Nanobody design against the toxin RelE

The target is the addiction module toxin RelE from Paenibacillus, possibly a single domain of it: MFKVIVYEDDQGYSPFEKFYNELDEKARTDKSARGLIKKLNYCIGILSEGGTRAGEKFTKHIQGKLWELRPDDHRVFFFLWNGNHIVLLHSFRKETKKTPKAEIEKAQRELEDWVSRHGH

The starting nanobody, numbered sequentially rather than by an antibody scheme, is: EVQLVESGGGLVQAGGSLRLSCAASGFTFNKYDSGWYRQAPGKQRVVVASILSRSLTLYPDSVKGRFTISRDNAKNTVYLQMNSLKPEDTAVYYCAKGRSGIPEEEWHWGQGTQVTVSS

Predicted structure:
Amino acid sequence: MFKVIVYEDDQGYSPFEKFYNELDEKARTDKSARGLIKKLNYCIGILSEGGTRAGEKFTKHIQGKLWELRPDDHRVFFFLWNGNHIVLLHSFRKETKKTPKAEIEKAQRELEDWVSRHGH
Amino acid sequence: EVQLVESGGGLVQAGGSLRLSCAASGFTFNKYDSGWYRQAPGKQRVVVASILSRSLTLYPDSVKGRFTISRDNAKNTVYLQMNSLKPEDTAVYYCAKGRSGIPEEEWHWGQGTQVTVSS
Repeated sequence: MFKVIVYEDDQGYSPFEKFYNELDEKARTDKSARGLIKKLNYCIGILSEGGTRAGEKFTKHIQGKLWELRPDDHRVFFFLWNGNHIVLLHSFRKETKKTPKAEIEKAQRELEDWVSRHGH
Repeated sequence: EVQLVESGGGLVQAGGSLRLSCAASGFTFNKYDSGWYRQAPGKQRVVVASILSRSLTLYPDSVKGRFTISRDNAKNTVYLQMNSLKPEDTAVYYCAKGRSGIPEEEWHWGQGTQVTVSS
């Protein structure tokens, strides 16, 4: 099983944690948010067991070390780190068929920031 | 400052249940990741349950459906409910707590509690 961890910048801020906690709080009263949190948990569970071998239904390679997890209409960028670790970077809602270049560039900067502070 | 104290271990028959507790002091739980780990004699310590953020829980296949991690923020306590125990679950169980950006070896670790499952 891969160890799943959540990216934080040098100030301790995590875009994924903020997104996840806000969604989880919203899920207390919103059925759509409750459905999404369940799907996210399921997809992250699949990722933790199989890594990038979970298949194209769940993961897609983007560039270099960067991958995306594919829960419904959301995407979660991640990369493999330090052997058996998975670092979750940030999430966005996909509104087009192609992953926006700006989101990929943001994820690449998050990955580089993590590695610069924690090593490979 | 920070202390983690495990309790609830012991000897149990195969098929039985145990509930482990990990009481923490010096931290609030809502900012840190928590996990349960186990180490059998001569083996490496491995994760058996994690809780990330508020509600994201993860389990390896070997315990999925049998083990449940939970958290009570008011009591500053993390639990591990272990059901349908097998002799293979015999190990020292540790709780650990830390921030995601920190390597696990630098996390806070409890002293461990022995769980022994007899056949």

All structures and binding outcomes here are computed predictions, not measurements.

The first candidate changes L to W at position 56, in the binder's CDR2, where leucine rests against target Y20 and I44. It is predicted to bind more weakly than the starting nanobody, which remains the working design. The model cannot place the variant reliably, so its contacts are unknown. Tryptophan is also hydrophobic, but its broad, rigid ring may fit this surface less well.

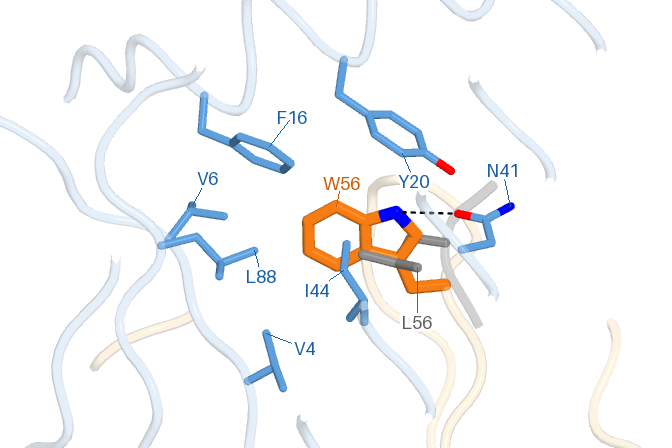
L to W at binder position 56, with the old side chain in gray, the new one in orange and target residues, including Y20, N41 and I44, in blue. Here and below, any dashes link polar atoms that lie close in one sampled model; the description keeps to bonds found in a majority of the models.

The next candidate combines S to I at position 53 and L to S at 58, both in CDR2, with R to L at 99 in CDR3. Binder S53 only grazes target E17, Y20 and N21, L58 lies against target V4 and I44, and R99 forms a salt bridge with target E8. The combination is predicted to be damaging and is dropped. No dependable complex emerges. Losing a hydrophobic contact or a charge pair could be costly, but the changes cannot be judged separately.

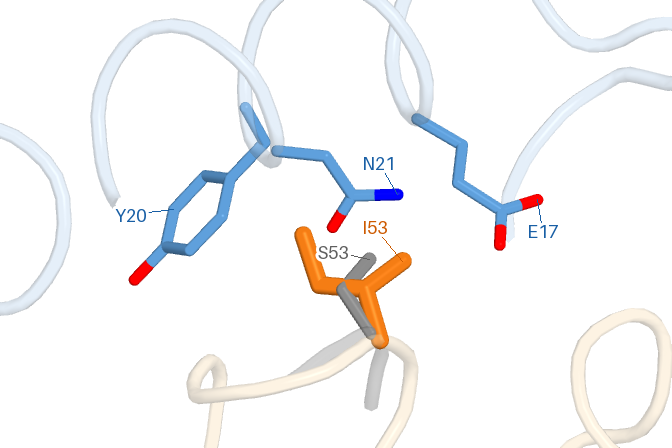
S to I at binder position 53, with target E17, Y20 and N21.

Binder L52, in CDR2, sits against target V4. Changing L to E at position 52 gives a poorer predicted binder than the working design. Its placement is uncertain, but a plausible reason is that a carboxylate must give up water to approach valine and gains no polar partner in return.

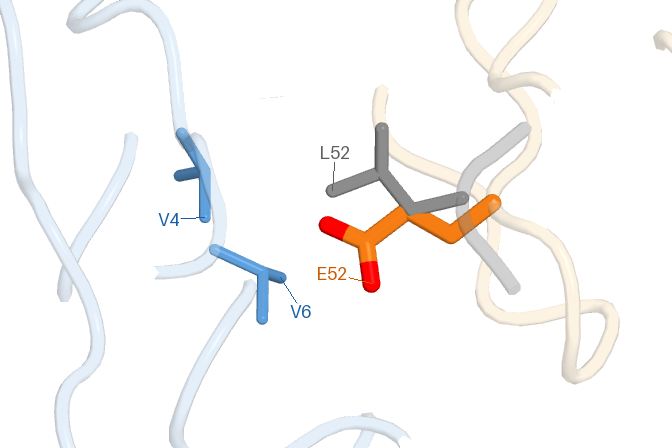
L to E at binder position 52, overlaid on the working design's pose beside target V4 and V6.

In CDR1, K to V at position 31 replaces a lysine that forms a salt bridge with target E17. This candidate is less likely to bind, by the model. There is no trustworthy structure to inspect, though the short, uncharged valine cannot keep that bridge, which may account for the result.

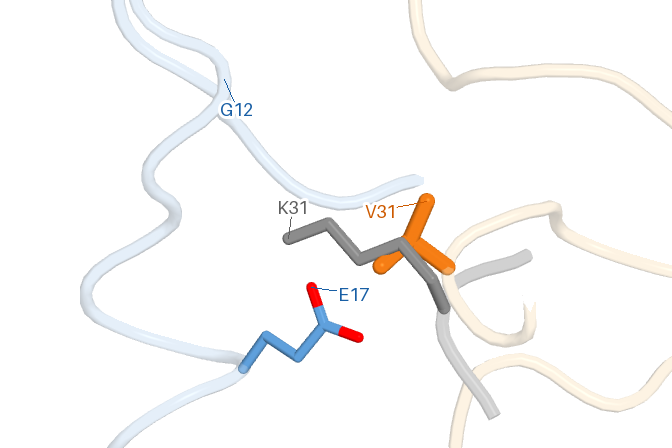
K to V at binder position 31, near target G12 and E17.

Another candidate joins S to G at position 53, L to Y at 56 and, in CDR3, G to N at 101. Binder S53 brushes target E17, Y20 and N21, L56 meets target Y20 and I44, and G101 makes only faint contact with target W114 and H118. It is predicted to bind more weakly than the working design. The binding arrangement is unresolved. A looser loop, a bulky ring at 56 or the loss of glycine's backbone freedom at 101 could each contribute.

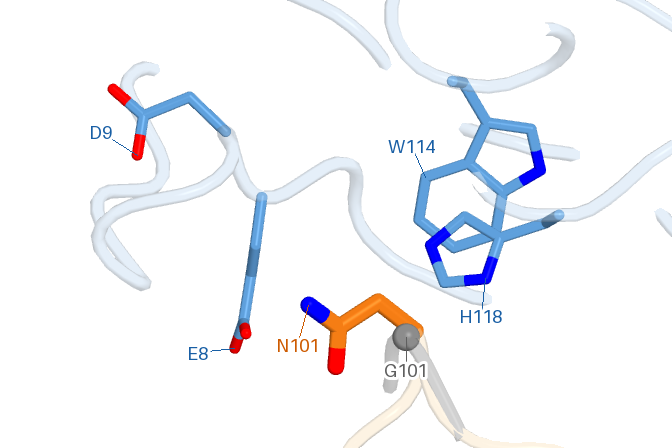
G to N at binder position 101, superimposed on the working design's pose with target E8, D9, W114 and H118.

A single change, S to Q at position 53, lengthens the side chain that skims target E17, Y20 and N21. The change is predicted to be damaging. The model settles on no clear complex; perhaps the amide finds no hydrogen bonds good enough to replace those it makes with water.

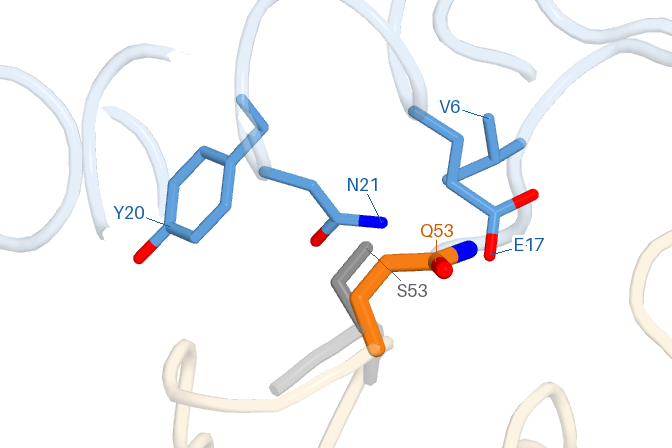
S to Q at binder position 53, overlaid on the working design's pose among target V6, E17, Y20 and N21.

With L to N at position 52, a polar residue of similar size replaces the leucine touching target V4. The result is a poorer predicted binder. Its contacts cannot be read with confidence, but asparagine is neutral, so together with glutamate it suggests that the trouble is lost hydrophobic contact and not charge alone.

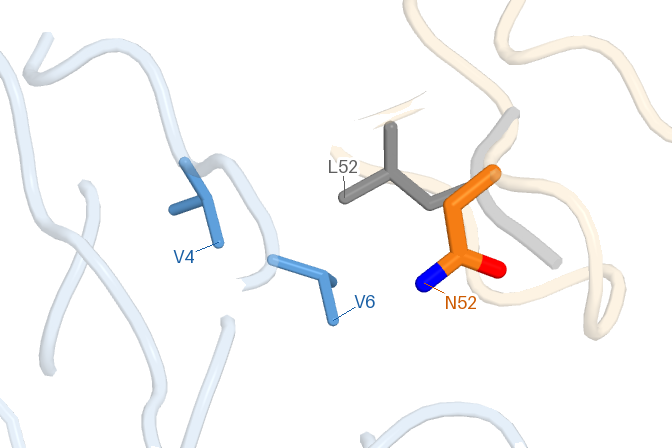
L to N at binder position 52, placed on the working design's pose next to target V4 and V6.

Next comes S to E at position 53, where serine lightly touches target E17, Y20 and N21. By the model, this candidate is less likely to bind than the working design. No reliable geometry is available, although repulsion between the new glutamate and target E17 is a reasonable guess.

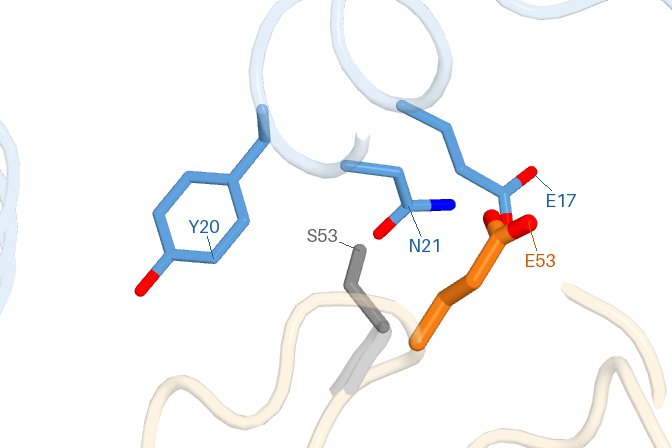
S to E at binder position 53, superimposed on the working design's pose with target E17, Y20 and N21.

Changing L to T at position 56 shortens the side chain that leans on target Y20 and I44. The variant is predicted to bind more weakly. Its position on the target is unclear, but threonine may be too short and polar to maintain the contact. Since tryptophan also loses ground, this site seems to depend on shape as well as hydrophobicity.

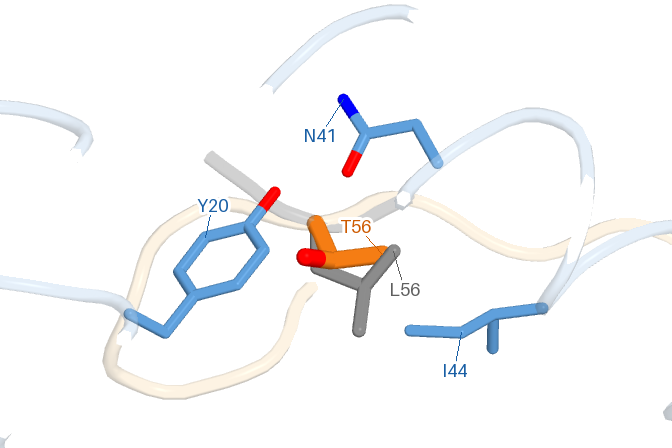
L to T at binder position 56, overlaid on the working design's pose near target Y20, N41 and I44.

The change S to Y at position 53 puts an aromatic ring where serine just reaches target E17, Y20 and N21. It is predicted to be damaging, so the starting nanobody is still the working design. The model offers no firm placement. The long, rigid tyrosine side chain may be hard to accommodate here.

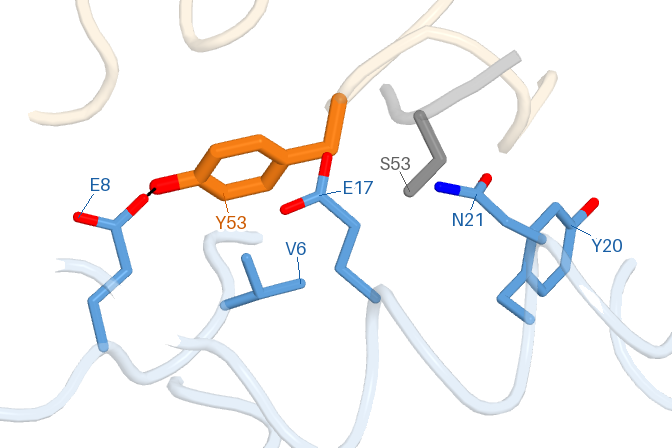
S to Y at binder position 53, with target V6, E8, E17, Y20 and N21.

The change S to L at position 53 puts an aliphatic side chain in place of the same serine, with its slight contact to target E17, Y20 and N21. This candidate is predicted to bind far more tightly and becomes the working design. Binder L53 nestles against target V6, F16, E17 and Y20. Elsewhere, binder L58 gains contact with target M1, and binder P103 with target W81 and W114.

Leucine probably fills a largely hydrophobic recess that serine leaves empty and that glutamine, glutamate and tyrosine suit poorly. Isoleucine was tried here only alongside other changes, so its own effect is unknown.

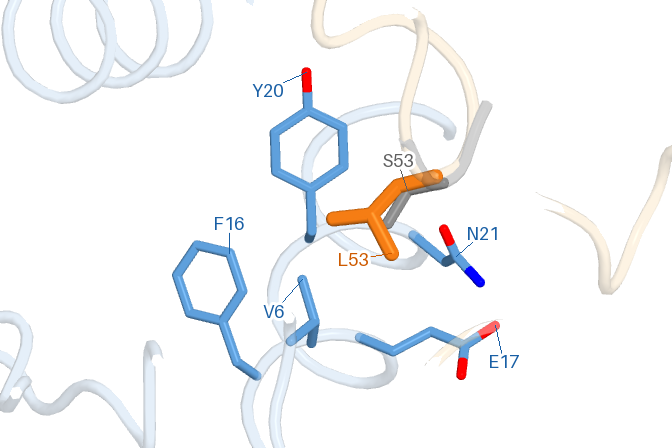
S to L at binder position 53, with target V6, F16, E17, Y20 and N21.

On this background, the next change is R to M at position 54 in CDR2. The arginine touches target N21 and D24 and forms salt bridges with target D24 and E25, while lying near the like-charged target R28. The candidate is a much poorer predicted binder and is set aside. Methionine still touches target N21 and D24, with a backbone hydrogen bond to N21, and binder S100 gains contact with target I5. However, the salt bridges at 54 vanish, binder K31 loses its bridges to target E8 and E17, and binder L58 leaves target M1. The cost may therefore reflect lost charge pairing across the interface as much as at 54 itself.

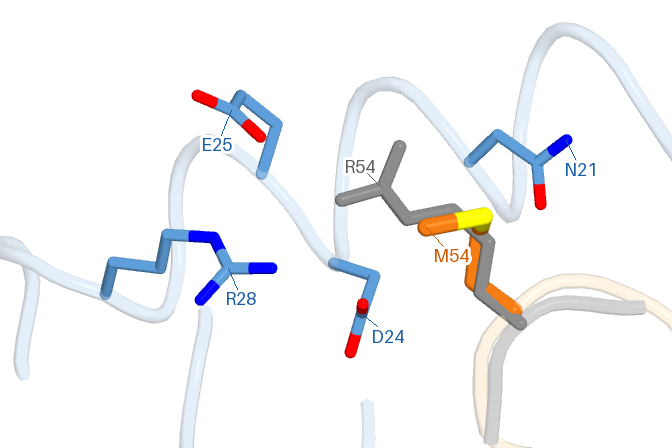
R to M at binder position 54, beside target N21, D24, E25 and R28.

Changing L to I at position 52 moves the branch point of the side chain resting on target V4. The change is predicted to be advantageous and joins L53 in the working design. Isoleucine keeps the contact with target V4, while binder R54 loses its salt bridge to target E25. These contacts do not explain the gain, though a subtly better hydrophobic fit would agree with the results for glutamate and asparagine.

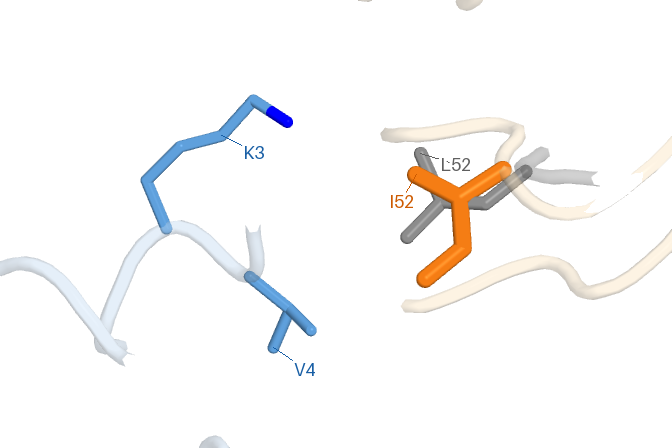
L to I at binder position 52, next to target K3 and V4.

The following candidate makes the change L to H at position 53, where leucine contacts target V6, F16, E17 and Y20. It is far less likely to bind, by the model, and leucine stays. The variant has no well-defined binding mode. A flat, polar imidazole is probably a poor substitute for leucine among these mostly nonpolar neighbours.

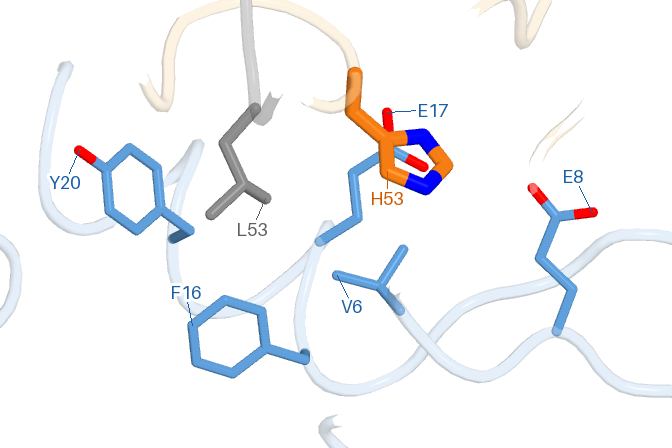
L to H at binder position 53, among target V6, E8, F16, E17 and Y20.

With L to R at position 58, a charged residue replaces the leucine lying across target M1, V4 and I44. This variant is predicted to bind much more weakly and is not kept. The nanobody shifts, and arginine lies against target G45 and hydrogen bonds to target S48. Binder R54 gains salt bridges to target D24 and E25, and binder S55 a hydrogen bond to target Y20. Meanwhile, the binder's framework loses contacts: V47 and P60 with target M1, and D61 with target E49. The new polar interactions apparently cannot repay the loss of hydrophobic packing.

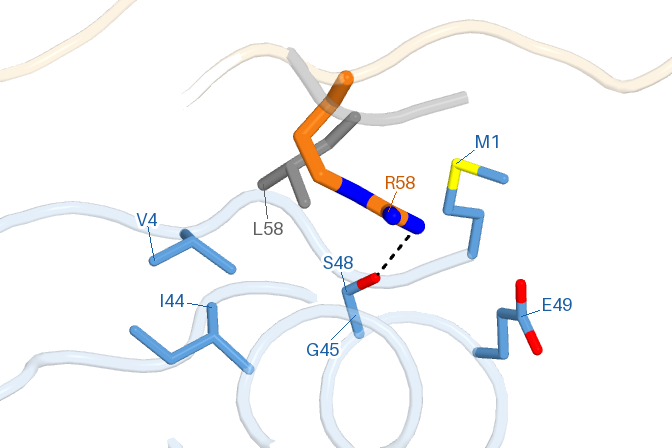
L to R at binder position 58, with target M1, V4, I44, G45, S48 and E49.

Another candidate combines S to A at position 34 in CDR1 with R to H at 54 and S to N at 55 in CDR2. In the current working design, S34 and S55 have no persistent contact with the target, and R54 only grazes target N21. The result is a better predicted binder, and all three changes are carried forward. Binder H54 lightly touches target E17 and N21, while A34 and N55 make no lasting contact. The contacts do not account for the improvement, and no single change can take the credit. It does suggest that arginine at 54 is dispensable in this setting.

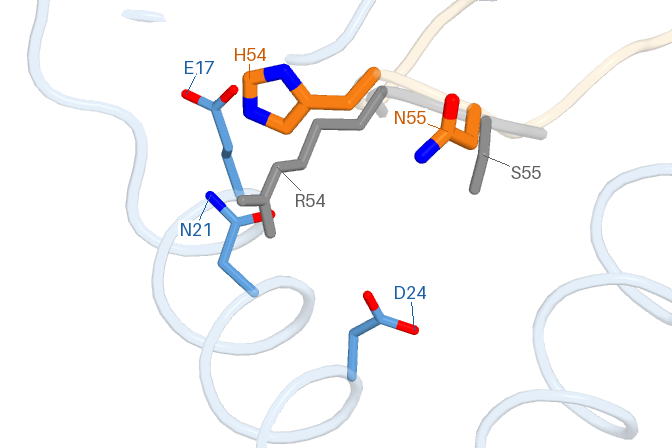
R to H at binder position 54 and S to N at 55, near target E17, N21 and D24.

The best design overall carries A34, I52, L53, H54 and N55. It is a far better predicted binder than the starting nanobody, and its interface is modelled with confidence.

Its sequence is: EVQLVESGGGLVQAGGSLRLSCAASGFTFNKYDAGWYRQAPGKQRVVVASIILHNLTLYPDSVKGRFTISRDNAKNTVYLQMNSLKPEDTAVYYCAKGRSGIPEEEWHWGQGTQVTVSS

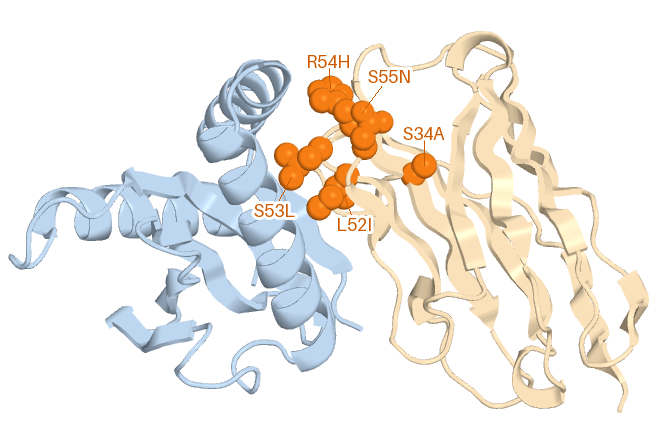
The whole final complex, with the target in pale blue, the binder in pale orange and the side chains that differ from the start as orange spheres.

Against this target, the predictions favor medium-sized aliphatic side chains in CDR2. Leucine at binder position 53 brings the largest predicted gain, fitting against target V6, F16, E17 and Y20. Around it, isoleucine at 52 covers target V4, leucine at 56 meets target N41 and I44, and leucine at 58 spans target M1, V4 and I44. Binder V47 and P60 add framework contact with target M1.

The favored design also keeps positive side chains facing the target's acids, with binder K31 paired to target E8 and E17 and binder R99 to target E8, although only K31 was changed on its own. In CDR3, binder P103 rests on target W81, W114 and H118, and binder E104 hydrogen bonds to target H85; neither was varied. Binder A34, H54 and N55 are supported only as a group.

The predictions argue against polar or charged replacements at binder positions 52, 53, 56 and 58, aromatic rings at 53 and 56, valine at 31 and methionine at 54. They also disfavor giving up hydrophobic contact around target M1, V4 and I44 in exchange for extra hydrogen bonds and salt bridges.